Target: metallopeptidase ImmA from Clostridium.

Target sequence: MHFIEGLFSKLVKKYNTTDVYELCKLEKITYRELDLHPEINGIYQYVMRNRIITINQNLSSECKRITCEHELGHAILHKKYNCTYLKTKTFFNVNKFEKEADIFSSLFEIPFISKDILIGKTLDEVACELNVSRYLLDLRIGICNFD

Starting minibinder sequence: MSKELEDFVKKEIADYAKQLVDRFGYTGKSERKLAIAVKDLRNFVIALADLSGENITLSVEELEEIVREAAK

Backbone model:
């Protein structure tokens, strides 16, 4: 089992919920929305021993939720590392921490995936059916161990 | 605010600015990277003020100077 999947499962089992906003509350992570630079989706910070998630208030509700999942990934995986989640990743190095946070988000968005959903379909078709980006689907599949 | 807390706050802001500069690869030239870093730094200062209970406010000009100093 991928280590990120293990940590996600431990978190969900501890609190018996997959509601990202509720998980933030239960983990005592501060959640807030602020007007951020248009290129910033969200920010994760560790300040005075506090984990803080700030979401760009200008995002749609769906984008806010996915951004919060990404930032919660940092709070769980990269507790003391301050992170800025940018809309555009071209010409910025997408470091492994940002990729790991995206993998963490994919576990919320695609909680279960099997070979059966892939049969006779392109990955673009599967992403559409699951209502997720192709990027997130690729990450989610990338941590699967299909038999 | 006590001298000890003031020194702590100044150090925390300077350290955070250094992280932003390193992360964004800001060398003192890109106005785009500076603008992004200043907004991020302002958010950090707001968080620090809220958590410490202290009145910490910095102008845009002060935030820019802190970011530029961190890039030196």
């Amino acid at each position: 089992m991928h280590f990120i999947e293990g940590l996600f499962s431990k978190l969900v089992k501890k609190y018996n919920t997959t509601d990202v906003y509720e998980l933030c509350k239960l983990e005592k992570i501060t959640y807030r929305e602020l007007d951020l630079h248009p290129e910033i989706n969200g920010i994760y910070q560790y300040v005075m021993r506090n984990r803080i998630i700030t979401i760009n208030q200008n995002l749609s509700s769906e984008c806010k939720r996915i951004t919060c999942e990404h930032e919660l990934g940092h709070a769980i995986l990269h507790k003391k590392y301050n992170c800025t989640y940018l809309k555009t990743k071209t010409f910025f190095n997408v470091n492994k921490f940002e990729k790991e946070a995206d993998i963490f988000s994919s576990l919320f968005e695609i909680p279960f995936i099997s070979k059966d959903i892939l049969i006779g379909k392109t990955l673009d078709e599967v992403a559409c059916e699951l209502n997720v980006s192709r990027y997130l689907l690729d990450l989610r599949i990338g941590i699967c161990n299909f038999d | 605010m006590s001298k000890e807390l003031e020194d702590f706050v100044k150090k925390e802001i300077a350290d955070y600015a250094k992280q932003l500069v390193d992360r964004f690869g800001y060398t003192g030239k890109s106005e785009r990277k500076l603008a992004i870093a200043v907004k991020d730094l302002r958010n950090f200062v707001i968080a620090l003020a809220d958590l410490s209970g202290e009145n910490i406010t910095l102008s845009v000009e002060e935030l820019e100077e802190i970011v530029r100093e961190a890039a030196k």

All structures and binding outcomes were computed predictions rather than measurements.

## Round 1: Q19S

Binder Q19, in helix 1, hydrogen-bonded to target N82 before its substitution by serine. The variant was predicted to bind more strongly than the starting design and became the incumbent. S19 made no lasting contact, but binder R23 now rested against N82, suggesting that the shorter side chain made room for it.

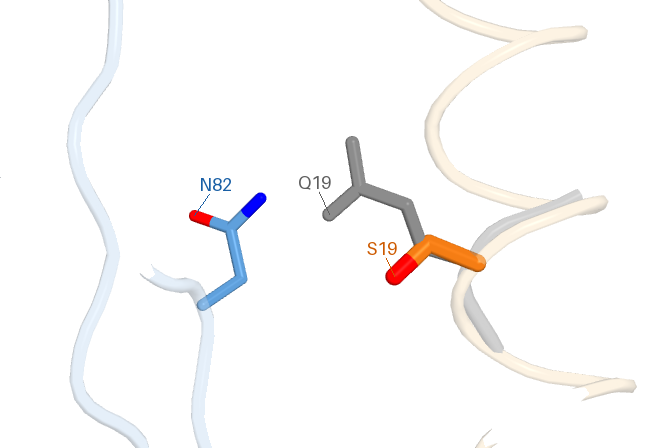
Q19S is shown near target N82, with the old side chain in gray, the new one in orange and the target in blue. In every panel, a dashed line is a polar contact in that particular model; the text counts only contacts that most of the models share.

## Round 2: I36R

Arginine replaced binder I36, which lay in helix 2 against target loop residues H37, E39 and I40. Modeling suggested that this greatly loosened binding relative to the incumbent. No reliable bound arrangement emerged; a long, charged side chain probably fitted poorly where the compact, nonpolar isoleucine had sat.

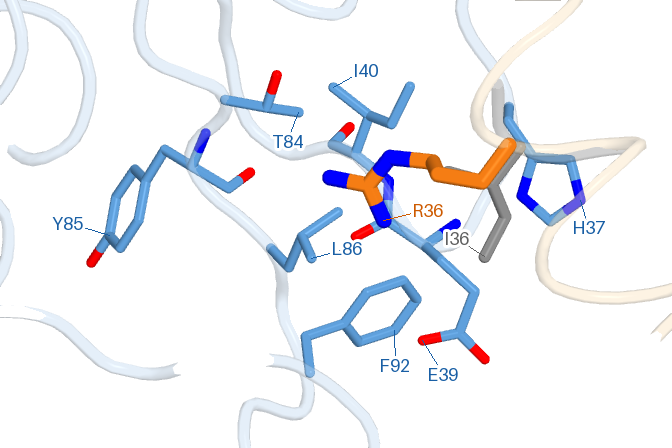
I36R is overlaid on the incumbent's pose, near target H37, E39, I40, L86 and F92.

## Round 3: R23N

Binder R23, in helix 1, contacted target N82 and hydrogen-bonded to target T84. With asparagine in its place, the binder was predicted to associate less readily than the incumbent. N23 only grazed N82 and was probably too short to reach T84. Helix 2 contacts also shifted, with binder N43 losing its hydrogen bond to target Q45.

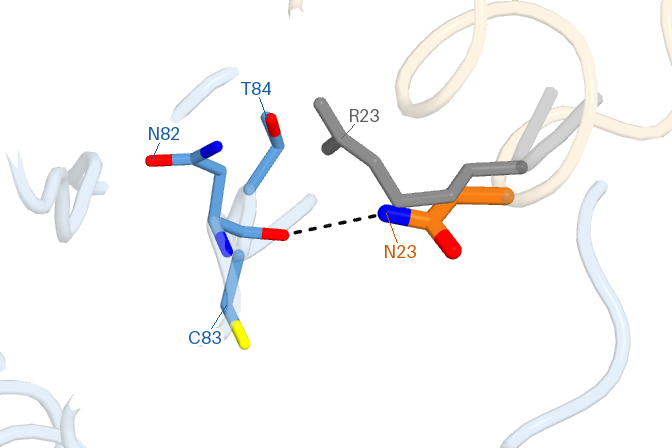
R23N is shown with target N82, C83 and T84.

## Round 4: F24Y

This substitution added a hydroxyl to binder F24, a helix 1 residue lying against target T84 and F92. In the calculations, the variant bound far less favorably than the incumbent. Its placement was uncertain, but burying a polar group in a largely nonpolar site may have been costly.

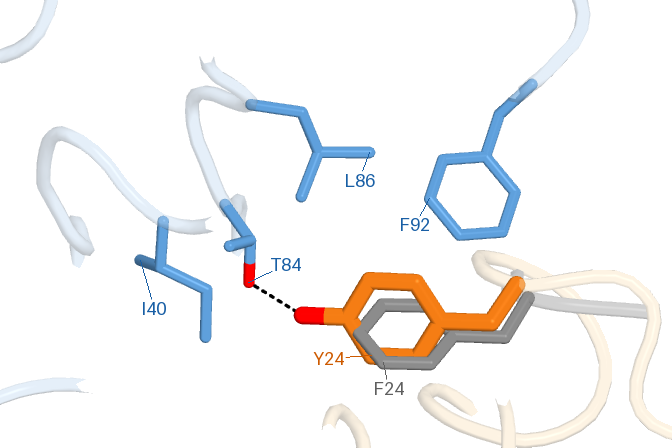
F24Y is shown with target I40, T84, L86 and F92.

## Round 5: F24E

Glutamate next replaced the binder's F24 ring beside target T84 and F92. Following F24E, the target was expected to be bound far worse than by the incumbent. Again, no dependable complex resulted. Losing the ring and introducing a charge were plausible causes, consistent with a preference for nonpolar contact here.

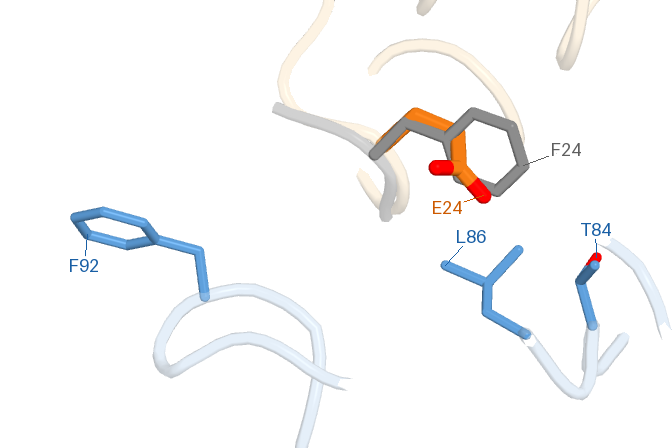
F24E is shown with target T84, L86 and F92.

## Round 6: I36F

Binder I36, nestled against target H37, E39 and I40, was changed to phenylalanine. When I36F was modeled, the complex was severely destabilized relative to the incumbent's. The new contacts could not be assigned. Since both charged and nonpolar larger residues fared badly, size and shape probably constrained this position.

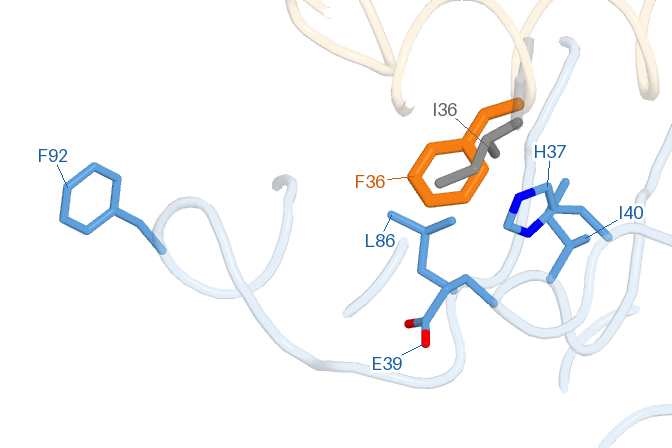
I36F is shown with target H37, E39, I40, L86 and F92.

## Round 7: K39S

Serine replaced binder K39, which leaned from helix 2 onto target H37. The variant was predicted to show much stronger binding and became the incumbent. S39 kept that contact and added a hydrogen bond to the H37 backbone, while binder R32 gained packing against target E39. The short, hydroxyl-bearing side chain probably anchored this target loop better than flexible lysine.

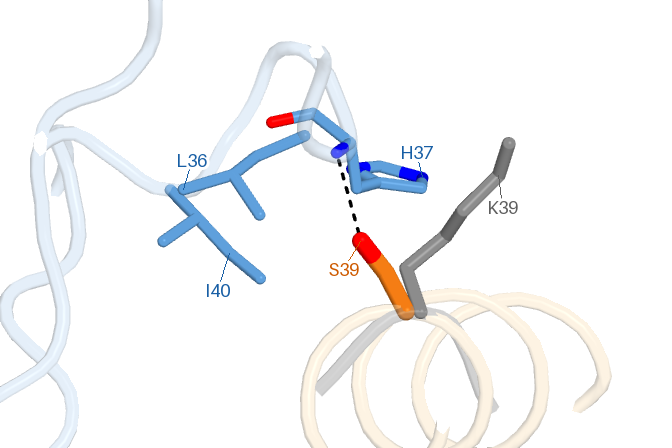
K39S is shown with target L36, H37 and I40.

## Round 8: R32K

Binder R32, in helix 2, lay against target E39 and formed a salt bridge with it. The modeled complex suggested that substituting lysine left binding essentially unchanged, so the incumbent stayed. K32 still touched E39 without the salt bridge, implying that the charge pairing contributed little.

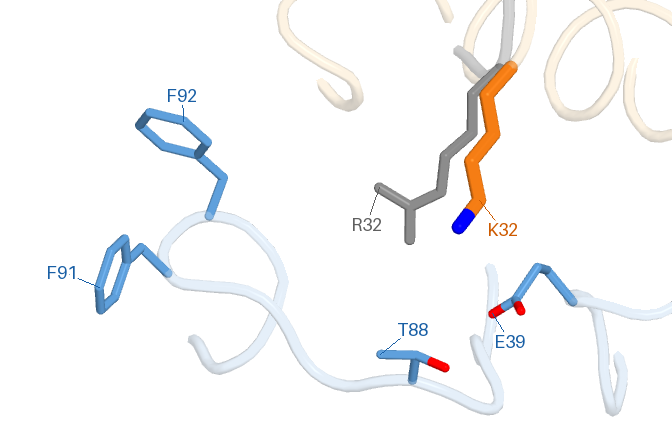
Binder substitution R32K is shown with target E39, T88, F91 and F92.

## Round 9: R32Y

The same binder arginine, paired with target E39, was changed to tyrosine. This variant was predicted to associate about as readily as the incumbent and was not kept. Y32 hydrogen-bonded to E39 and contacted both it and target F92, apparently an even exchange.

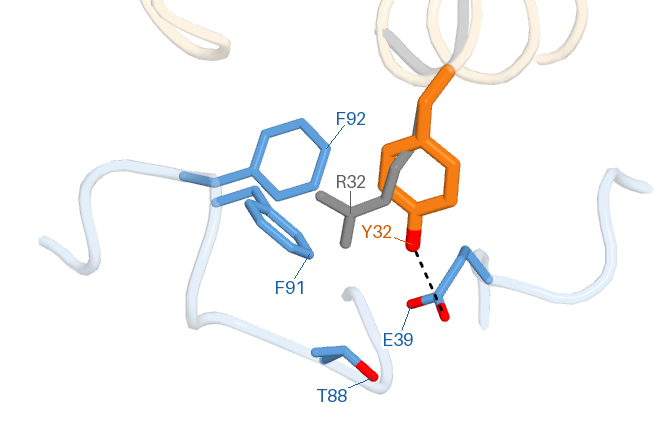
Binder substitution R32Y is shown with target E39, T88, F91 and F92.

## Round 10: D40G

Glycine replaced binder D40, a helix 2 residue that contacted target I43 and hydrogen-bonded to target T84. In the computed complex, the variant bound far less favorably than the incumbent. G40 merely brushed target I40 and I43. Despite new contacts elsewhere, binder Y16 and R23 lost their hydrogen bonds to target Q45 and T84, respectively. Removing the carboxylate probably disrupted a polar network, and glycine may also have weakened the helix.

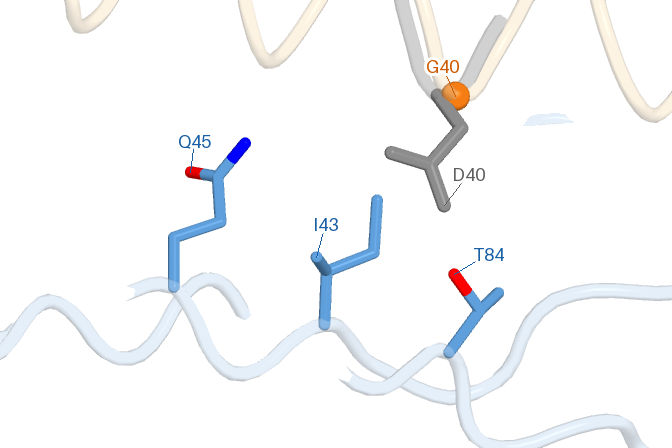
D40G is shown with target I43, Q45 and T84.

## Round 11: Y16S

Binder Y16, in helix 1, lay against target Q45 and N82 and hydrogen-bonded to the former. Following its substitution by serine, the target was expected to be bound about as well as by the incumbent, which was retained. S16 had no persistent contact, so the tyrosine's interactions appeared dispensable; the contacts did not explain why.

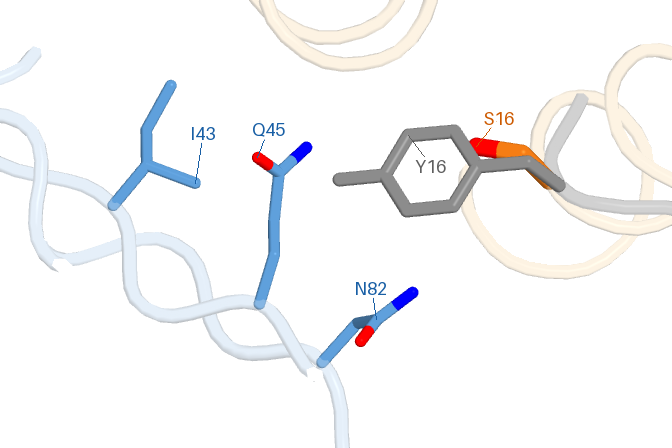
Y16S is shown with target I43, Q45 and N82.

## Round 12: D40Y

Tyrosine replaced binder D40, the partner of target I43 and T84. When this substitution was modeled, the complex was much less stable than the incumbent's. Y40 pressed against target I40 and I43, and its backbone hydrogen-bonded to target Q45. However, T84 lost its hydrogen bonds to binder positions 23 and 40 and its contact with binder F24. Extra nonpolar contact apparently could not replace that network.

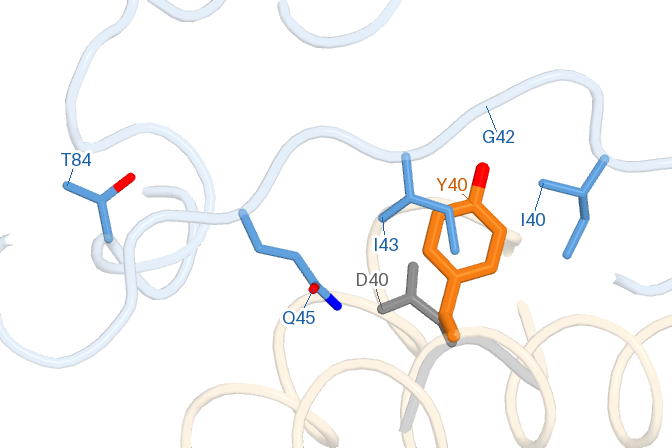
D40Y is shown with target I40, G42, I43, Q45 and T84.

## Round 13: N43A

Alanine replaced binder N43, in helix 2, whose side chain hydrogen-bonded to target R32, Q45 and T54 and touched target I43. The variant was predicted to bind more strongly and became the incumbent. A43 kept only a hydrogen bond from its backbone to target R32. Target Q45 lost contact with binder F44 but gained hydrogen bonds to the side chain and backbone of binder D40. Alanine may have freed Q45 for a better partner while also favoring the helix.

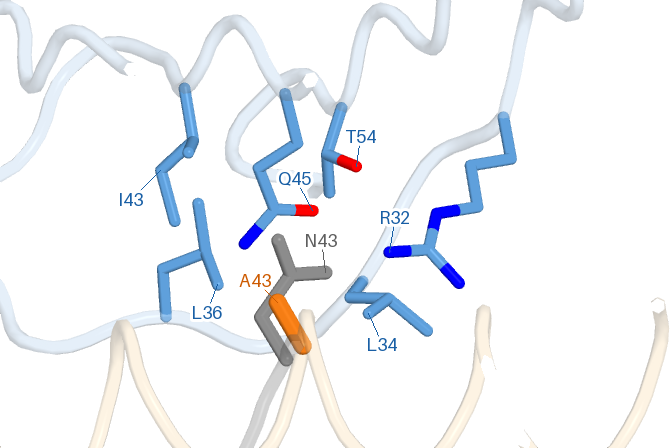
N43A is shown with target R32, L34, L36, I43, Q45 and T54.

## Round 14: T27K

Lysine replaced binder T27, a loop residue without sustained target contact. The modeled complex suggested no appreciable change in binding, and the incumbent remained. K27 was likewise unengaged, probably lying too far from the target to matter.

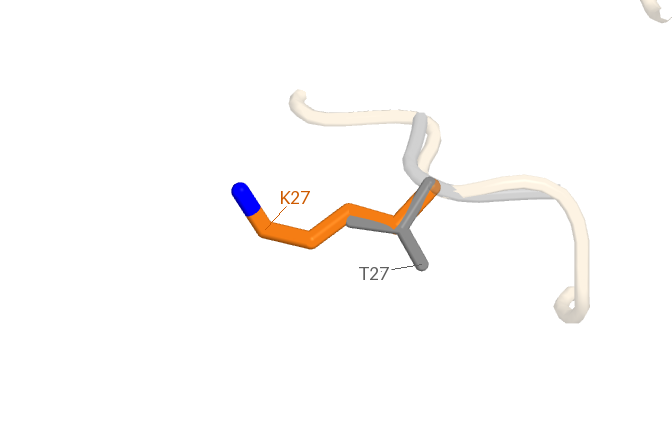
T27K is shown with no target residue close enough to be drawn.

## Round 15: R32E

Glutamate reversed the charge of binder R32, which now contacted target F91 as well as its salt-bridge partner, target E39. The variant was predicted to associate about as readily as the incumbent and was not carried forward. E32 sat near the similarly charged E39, suggesting that electrostatics mattered little here, perhaps through solvent screening.

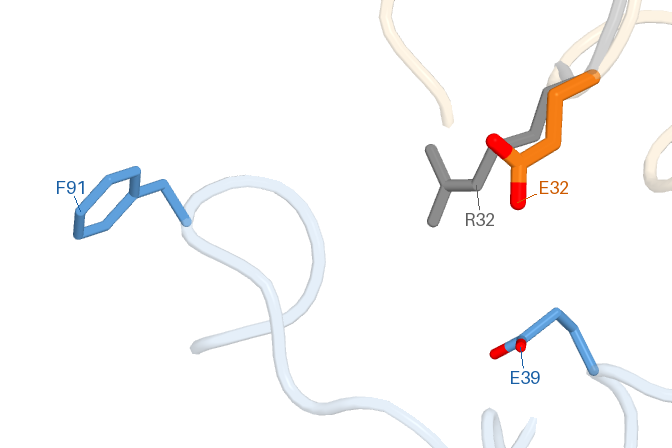
Binder substitution R32E is shown with target E39 and F91.

## Round 16: A47S

Serine replaced binder A47, which only skimmed target R32, V47 and I52 from helix 2. In the calculations, the variant bound about as favorably as the incumbent, which was kept. S47 hydrogen-bonded to target R32 and Q45, and binder F44 regained contact with Q45, but binder D40 lost its bonds to that residue. The gains and losses plausibly canceled.

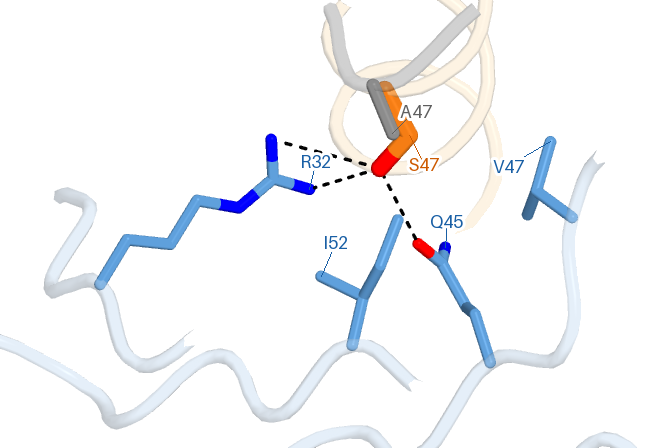
A47S is shown with target R32, Q45, V47 and I52.

## Final design and target preferences

The best design carried Q19S, K39S and N43A. It was predicted to bind far better than the start, with a confidently modeled interface.

Final sequence: MSKELEDFVKKEIADYAKSLVDRFGYTGKSERKLAIAVSDLRAFVIALADLSGENITLSVEELEEIVREAAK

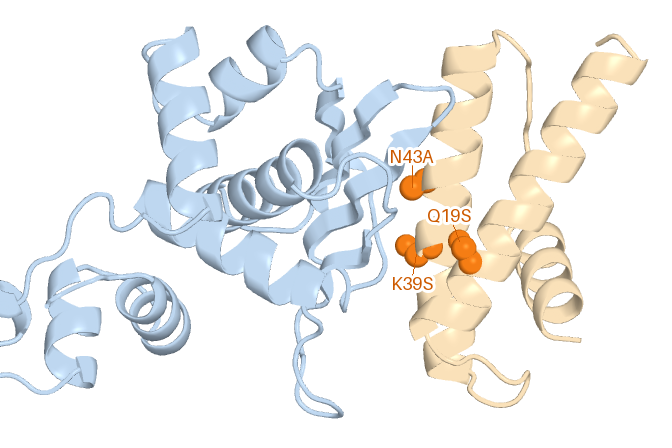
The whole final complex is shown with the target in pale blue, the binder in pale orange and the Q19S, K39S and N43A side chains as orange spheres.

The predictions favored an interface carried by closely fitting nonpolar side chains and a polar network around target T84. On the binder, this meant phenylalanine at 24, compact isoleucine at 36, long-reaching arginine at 23 and aspartate at 40. Small residues were preferred nearby: serine at 39 to engage the target H37 backbone, serine at 19 and alanine at 43. Binder positions 16, 27, 32 and 47 tolerated the substitutions tried. Binder F44, I46, L48 and L51 covered nonpolar target residues L34, V47 and M48, but their importance was untested.

The predictions argued against added polarity at binder position 24, larger side chains at 36, a shorter one at 23 and removal of the carboxylate at 40.